The starting design was a helical minibinder of 94 residues, modelled against an Ig-like C2-type domain of human papilin, where it lay across several strands and their adjoining loops. All structures and effects on binding described here were computed, not measured.

Target sequence: LTISGLPPTVTVPEGDTARLLCVVAGESVNIRWSRNGLPVQADGHRVHQSPDGTLLIYNLRARDEGSYTCSAYQGSQAVSRSTEVK

Starting binder sequence: SSRREAERLIREIYELQLKIAGDSKAVHTLYRNLRRALRRGELKEELKLPPSLEDYQEWAKIMAKAHGHSPDDAKRLAKEAVDKFRKLKEVAEQ

Predicted complex (target, then binder):
């Protein structure tokens, strides 16, 4: 498993939408996001994970800054990659 | 004291997360954020959002597997981490 499409830093103006891509080749790959070492809870309103695993944060606030980690897993295999959202 | 117990739990959570997820900026940021919240009397608020303990345990299992742990070790490490995190939340409520 290999994660691509996630740059080491994503800069988004406050109020805009952050799109965090987590591109993983393969079928039935599960993707989970965390921020600063804690799981991100997608509420379906401001924070949303699309079916392809992209994390969308609408109306970005300063408190949304941090180290975001995408974890991709399939069976016993898992990989992760982090980005800084500023 | 509850402050001293909270400080110990924060250190133990940090050490477990190092085993679970490796030496990463995210793990160091968590440690720094929790210590800062304790120092400022804001630990209860810091621990409110997010997630549920169930989400934390599942996350910890996935991260441990990503870091190369066996499924059994990942389950054990995740259980230890969630137990420490639960105790920290309880201490913060005091």
């Amino acid at each position: 498993l290999t994660i691509s499409g996630l740059p080491p830093t994503v800069t988004v103006p406050e109020g805009d939408t952050a799109r965090l891509l987590c591109v993983v080749a393969g079928e039935s790959v599960n993707i989970r996001w965390s921020r600063n070492g804690l799981p991100v809870q997608a509420d379906g309103h401001r924070v949303h994970q699309s079916p392809d695993g992209t994390l969308l944060i609408y109306n970005l606030r300063a408190r949304d800054e941090g180290s975001y980690t995408c974890s991709a897993y399939q069976g016993s295999q898992a990989v992760s990659r982090s980005t800084e959202v500023k | 004291s509850s402050r001293r117990e909270a400080e110990r739990l924060i250190r133990e959570i940090y050490e477990l997360q190092l085993k679970i997820a490796g030496d990463s900026k995210a793990v160091h940021t968590l440690y720094r954020n929790l210590r800062r919240a304790l120092r400022r009397g804001e630990l209860k608020e810091e621990l409110k959002l997010p997630p549920s303990l169930e989400d934390y345990q599942e996350w910890a299992k996935i991260m441990a597997k990503a870091h190369g742990h066996s499924p059994d070790d990942a389950k054990r490490l995740a259980k230890e981490a969630v137990d420490k995190f639960r105790k920290l939340k309880e201490v913060a409520e005091q």

The binder's fourth helix supplied much of the interface. Its Trp59 lay against target Arg32, Ser34, Gly37 and Pro39 and hydrogen-bonded to Ser34, while Ile62, Met63 and Ala66 covered neighbouring strands. The target loop from Asn36 to Pro39 was surrounded by binder Gln17, Ala26, Thr29, Leu30, Pro51, Tyr56 and Phe85, and binder Lys25 formed a salt bridge with target Glu84. Each mutant was compared with its parent, the best design up to that point.

The first mutant carried Ala26→Gln in helix 2, where the alanine rested against target Asn36. Predicted affinity decreased. The mutant could not be placed reliably on the target, possibly because there was too little room for a longer side chain.

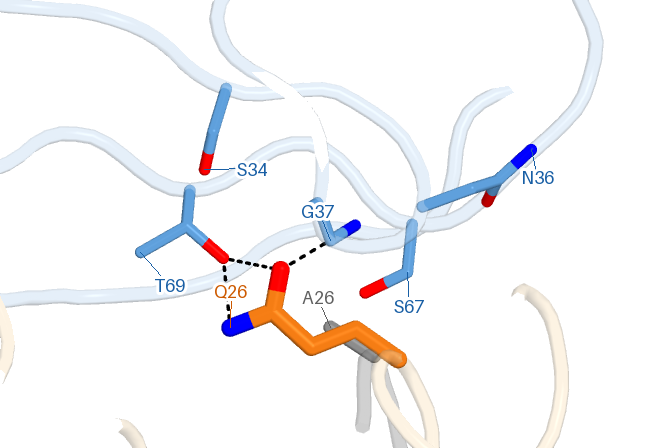
Ala26→Gln near target Ser34, Asn36, Gly37, Ser67 and Thr69, with the old side chain in gray, the new one in orange and target residues in blue. Each close-up shows one of several predicted models, with close polar atoms joined by dashes; the description keeps to bonds found in a majority of the models.

Ala26→Glu exchanged the same methyl group beside target Asn36 for an acidic side chain. This mutant came out behind in the prediction, again without a dependable binding pose. Since the neutral amide had also lost ground, charge alone was an unlikely explanation.

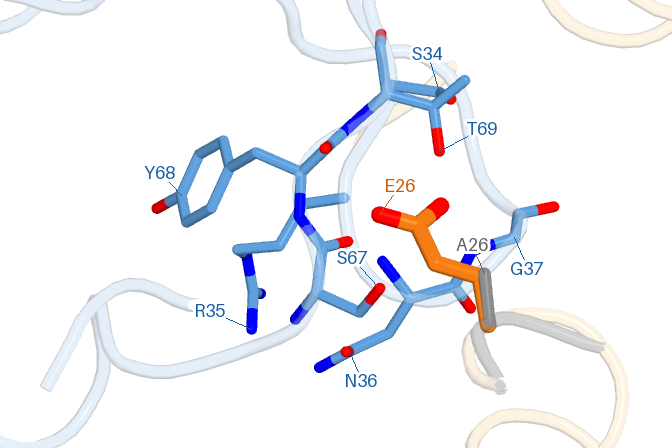
Ala26→Glu laid onto the parent's pose, with target Ser34 to Gly37 and Ser67 to Thr69.

One helical turn along, Thr29→Asn altered another residue that touched target Asn36. Predicted affinity increased, and the mutant became the parent. Asn29 kept the contact and added a hydrogen bond to Asn36, as suits an amide that can both donate and accept. That bond may have outweighed the loss of the salt bridge between binder Lys25 and target Glu84.

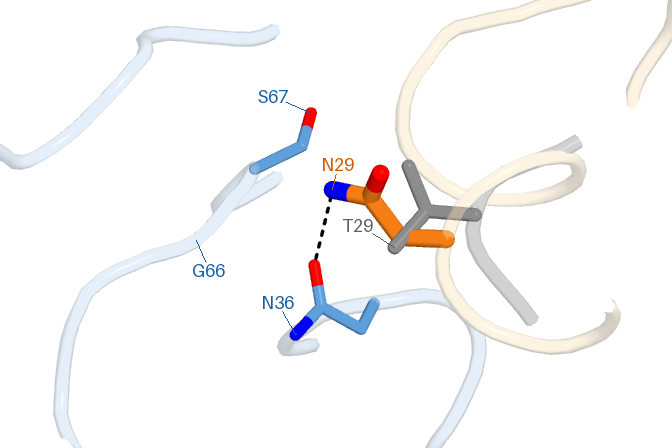
Thr29→Asn with target Asn36, Gly66 and Ser67.

Pro50→Val changed a binder loop residue that had no consistent contact with the target. The mutant came out ahead in the prediction and was carried forward. Val50 settled against target Leu38, as did binder Leu49, and binder Asp55 gained a salt bridge to target Arg32. Covering the leucine with nonpolar side chains probably helped, and removing the rigid proline may have let the loop adjust.

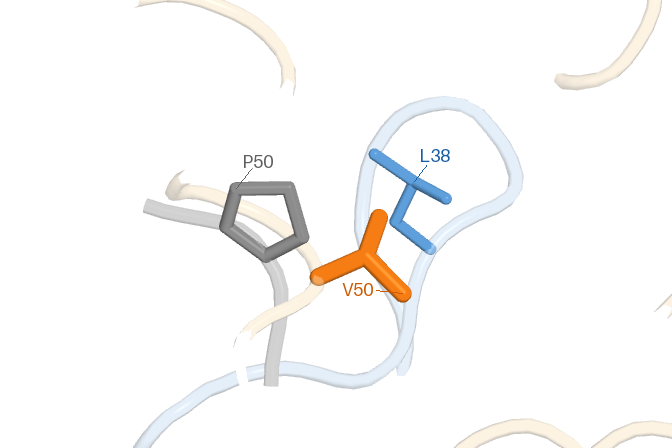
Pro50→Val with target Leu38.

In helix 4, Met63→Tyr put an aromatic ring where methionine lay against target Thr69 and Ser80. Predicted affinity was essentially unchanged, so methionine stayed. Tyr63 only grazed target Ser34, Thr69 and Ser71. Binder His67 gained a hydrogen bond to target Ser80, but binder Trp59 lost its bond to Ser34 and binder Tyr56 its contact with Leu38, so gains and losses may have cancelled.

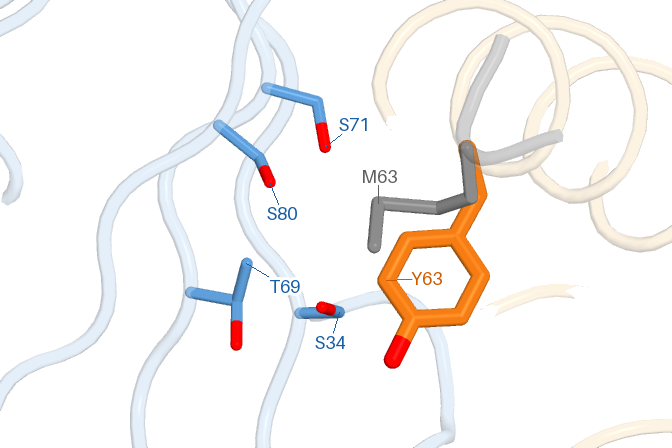
Met63→Tyr with target Ser34, Thr69, Ser71 and Ser80.

Ala26→Tyr returned to the alanine next to target Asn36. Predicted affinity was far lower, and no trustworthy pose emerged. A bulky ring probably could not fit where helix 2 approached the target loop.

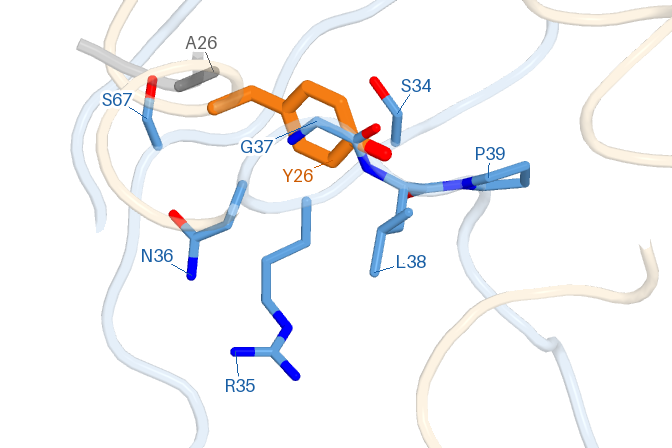
Ala26→Tyr laid onto the parent's pose, with target Ser34 to Pro39 and Ser67.

Lys65→Asp reversed the charge of a helix 4 residue that only brushed target Gly75, Ser76 and Ala78. Predicted affinity decreased sharply, and the binder's placement became uncertain. A short carboxylate is costly to remove from water, and this uncharged patch may have offered little in return.

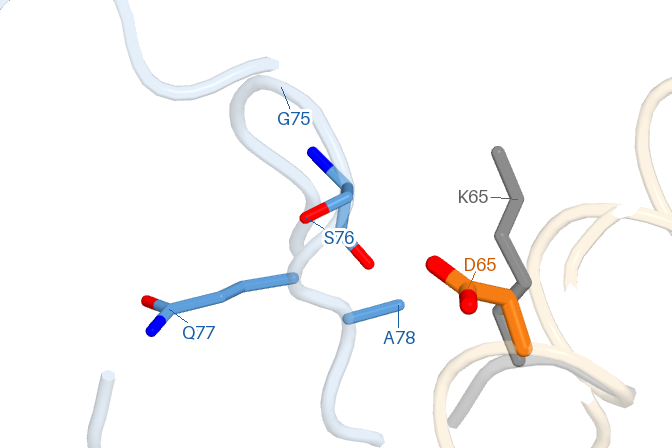
Lys65→Asp laid onto the parent's pose, with target Gly75, Ser76, Gln77 and Ala78.

Binder Leu30 sat against target Leu38, and Leu30→Asn substituted a polar side chain of similar size. The mutant came out far behind in the prediction. Asn30 made only glancing contact with target Asn36 and Leu38, which suggested that the hydrophobic pairing of the leucines was an important support for the interface.

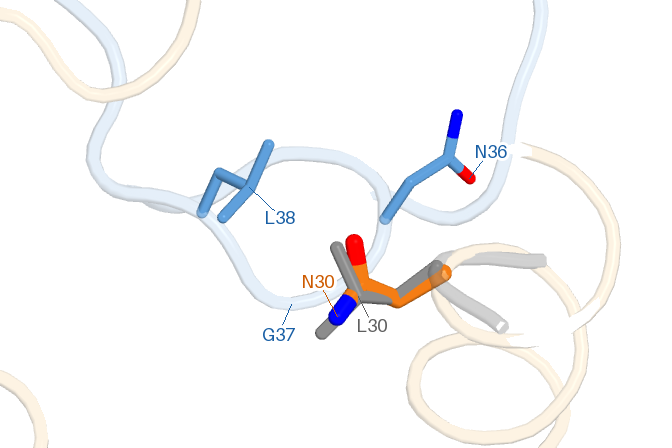
Leu30→Asn with target Asn36, Gly37 and Leu38.

Ala26→Thr placed a small, branched side chain at the alanine's contact with target Asn36. Predicted affinity was much lower. Thr26 still touched Asn36, but binder Leu49, Asp55 and Met63 lost their respective interactions with target Leu38, Arg32 and Ser80. Even a little added bulk here seemed enough to shift the binder and disturb distant contacts.

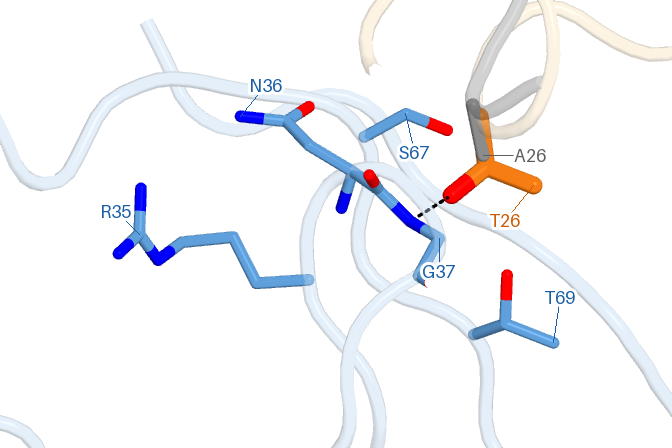
Ala26→Thr with target Arg35, Asn36, Gly37, Ser67 and Thr69.

Lys65→Leu made a nonpolar residue of the lysine that skimmed target Gly75, Ser76 and Ala78. Predicted affinity was higher, and this replacement joined Asn29 and Val50 in the parent. Leu65 rested on target Ser76. Elsewhere, binder Val50 reached target Pro39 and binder Glu58 reached Arg32, while binder Leu49 left Leu38. Leucine probably suited the uncharged patch because it could lie against it without burying a charge.

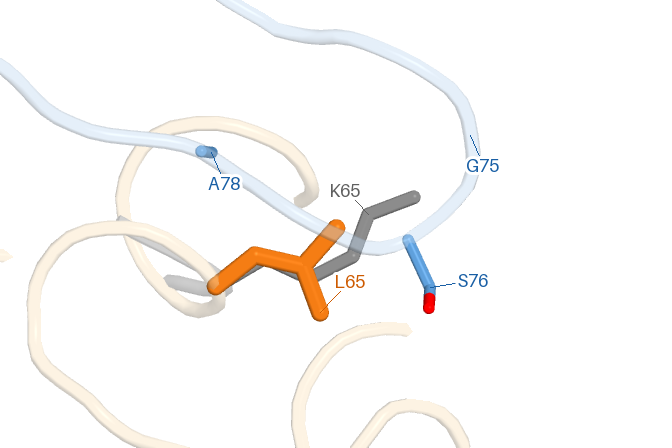
Lys65→Leu with target Gly75, Ser76 and Ala78.

Ala26→Glu was then made in this new parent, whose alanine still touched target Asn36. Predicted affinity decreased. This time the glutamate had a defined position, contacting target Ser34 through Gly37 and Ser67, with hydrogen bonds to Ser34, Thr69 and the backbone of Gly37 and Thr69. These contacts did not explain the result, though the cost of burying a charge in a tight space may have exceeded their benefit.

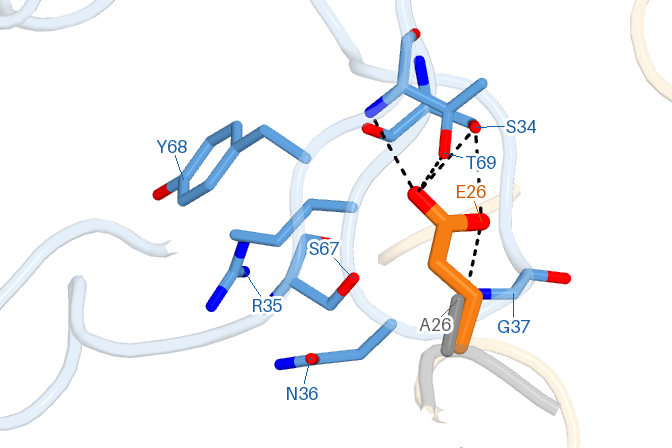
Ala26→Glu with target Ser34 to Gly37 and Ser67 to Thr69.

Ile62→Val shortened a helix 4 side chain that leaned on target Tyr73. The prediction put the mutant about level with the parent, which kept its isoleucine. Valine still reached Tyr73, so the extra carbon appeared dispensable, although binder Val50 lost touch with target Pro39.

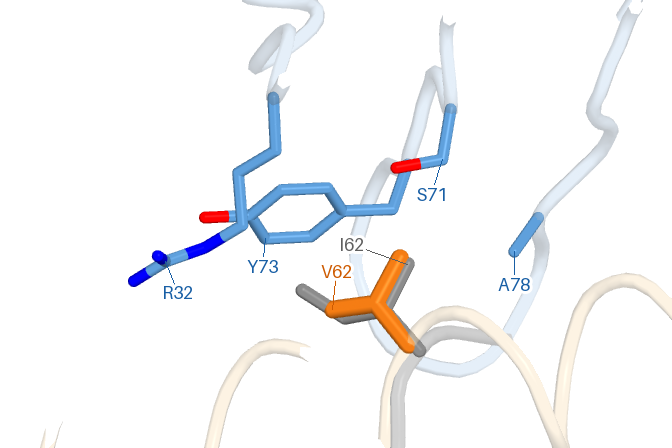
Ile62→Val with target Arg32, Ser71, Tyr73 and Ala78.

Met63→Lys introduced a positive charge where methionine met target Thr69 and Ser80. Predicted affinity was lower. Lys63 scarcely reached target Thr69, Ser71 and Ser80, binder Gln17 lost its hydrogen bond to the backbone of Gly37, and binder Tyr56 parted from Leu38. Given that tyrosine had been tolerated, the site seemed to accept a change of shape more readily than a charge.

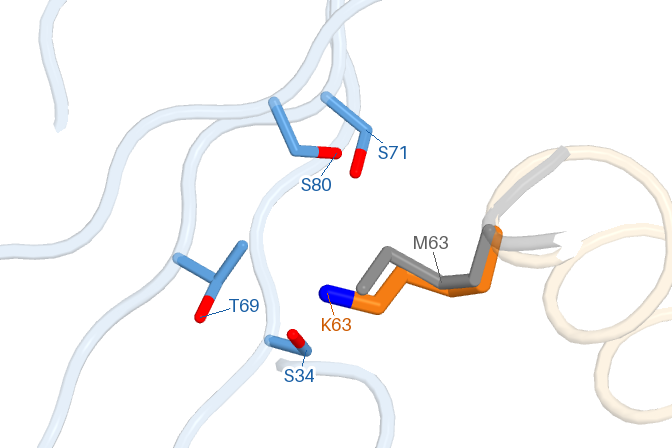
Met63→Lys with target Ser34, Thr69, Ser71 and Ser80.

Glu58→Gln neutralised a binder residue lying against target Arg32. Predicted affinity stayed about the same, and the replacement was not kept. Glutamine made the same contact, implying that it owed little to attraction between opposite charges.

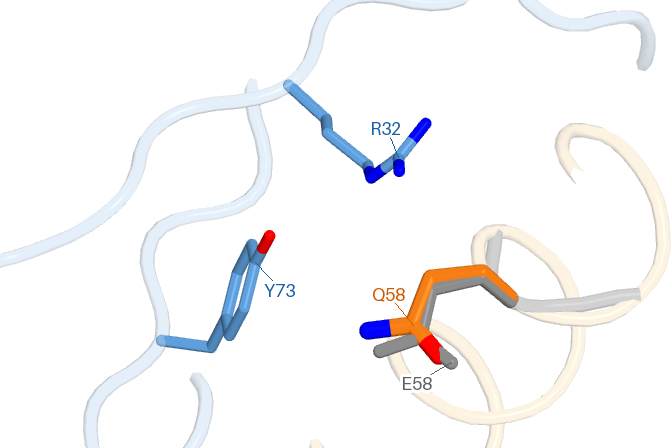
Glu58→Gln with target Arg32 and Tyr73.

Tyr56→Ile exchanged the binder ring covering target Leu38 and Pro39 for a branched aliphatic group. A large decrease in predicted affinity followed. Ile56 kept only a faint contact with Pro39. Binder Pro51 moved onto that proline as Val50 left it, and binder Glu58 lost target Arg32. Hydrophobic character alone was apparently insufficient without the reach and flat face of the ring.

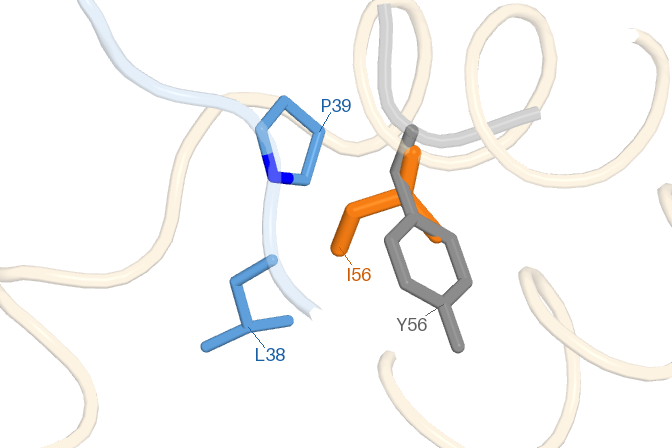
Tyr56→Ile with target Leu38 and Pro39.

Leu65→Val changed the binder leucine resting on target Ser76. This mutant came out behind its parent in the prediction. Val65 touched target Ala78 instead, while binder Val50 lost target Pro39 and binder Asp55 lost its salt bridge to Arg32. Leucine's greater reach probably mattered, and valine's branching close to the backbone is also less favourable in a helix.

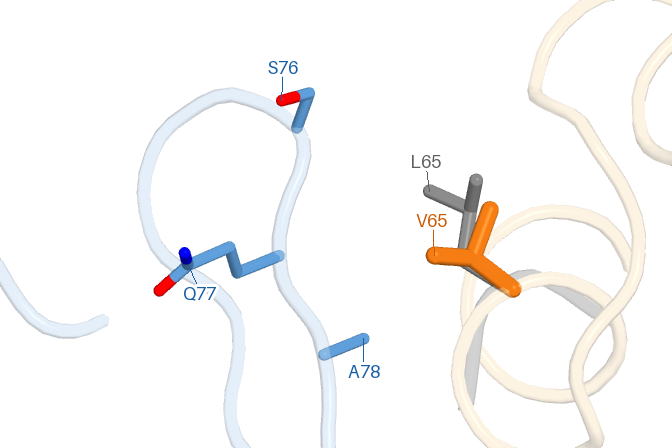
Leu65→Val with target Ser76, Gln77 and Ala78.

Ala66→Arg put a long, charged side chain where the binder's alanine met target Ala78 and Val79. Predicted affinity was far lower, and the complex had no reliable arrangement. Helix 4 likely ran too close to this strand to accommodate arginine.

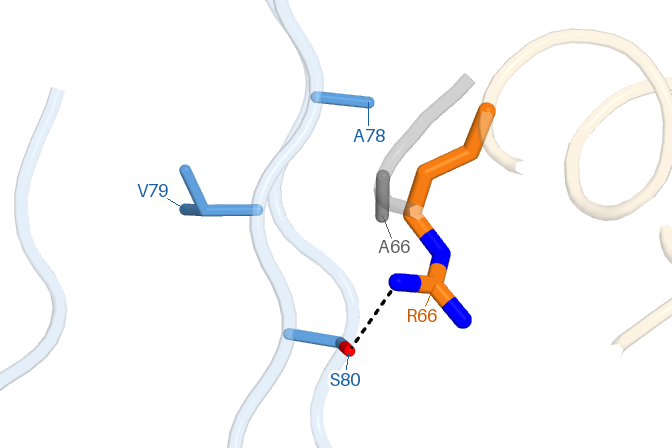
Ala66→Arg with target Ala78, Val79 and Ser80.

Lys25→Arg kept the positive charge of a helix 2 residue touching target Glu84. There was no clear change in predicted affinity, and lysine remained. Arg25 formed a salt bridge with Glu84 and also contacted target Ser67. Competition from water may have left this ion pair with little net value.

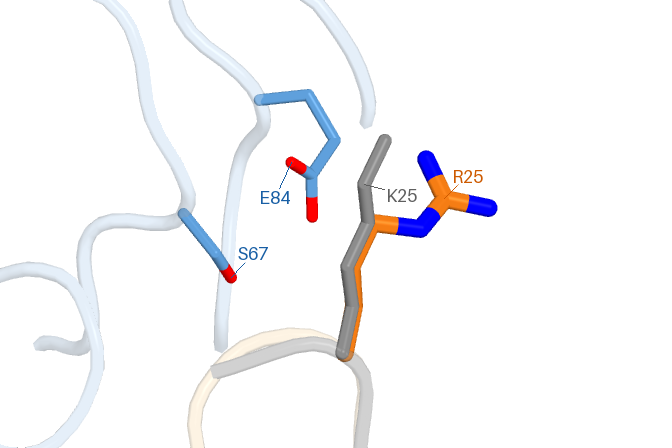
Lys25→Arg with target Ser67 and Glu84.

In helix 3, Glu46→Phe replaced a residue with no lasting target contact. Predicted affinity increased, and the replacement was kept. Phe46 lay against target Leu38, binder Leu49 returned to it, and binder Asp55 gained a backbone hydrogen bond with target Arg32. Binder Val50, Tyr56 and Glu58 gave up their respective contacts with target Pro39, Leu38 and Arg32, but a fuller hydrophobic enclosure of Leu38 probably more than compensated.

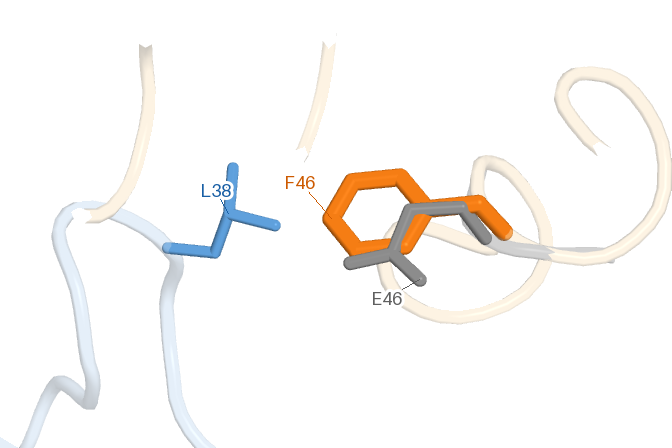
Glu46→Phe with target Leu38.

That mutant was the best design overall. It combined Thr29→Asn, Glu46→Phe, Pro50→Val and Lys65→Leu, its interface was modelled with confidence, and its predicted affinity was far higher than that of the starting design.

Final binder sequence: SSRREAERLIREIYELQLKIAGDSKAVHNLYRNLRRALRRGELKEFLKLVPSLEDYQEWAKIMALAHGHSPDDAKRLAKEAVDKFRKLKEVAEQ

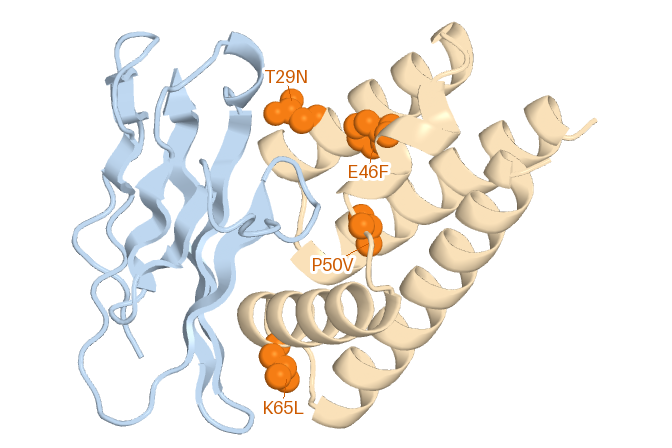
The whole final complex, with the target in pale blue, the binder in pale orange and the side chains that differ from the start as orange spheres.

Taken together, the predictions favoured a binder that surrounded target Leu38 with nonpolar side chains, here Leu30, Phe46, Leu49, Val50 and Phe85, and laid the aromatic rings of Tyr56 and Trp59 against target Pro39. Nearby polar groups were met by hydrogen bonds, from binder Asn29 to target Asn36, Gln17 to the Gly37 backbone and Trp59 to Ser34, while binder Asp55 paired with target Arg32. Of these binder residues, Gln17, Leu49, Asp55, Trp59 and Phe85 were never replaced, so their importance rested on modelled contacts alone.

Farther along helix 4, the predictions favoured an uncharged residue at binder position 63 and leucine at 65, and accepted either isoleucine or valine at 62. Conservative replacements at 25 and 58 made little difference. Alanine was preferred to everything tried at 26 and 66, where the binder appeared to need a close approach. The changes to avoid, by these predictions, were added bulk at those alanines, a polar residue at 30, loss of the ring at 56, and a charge at 63 or 65.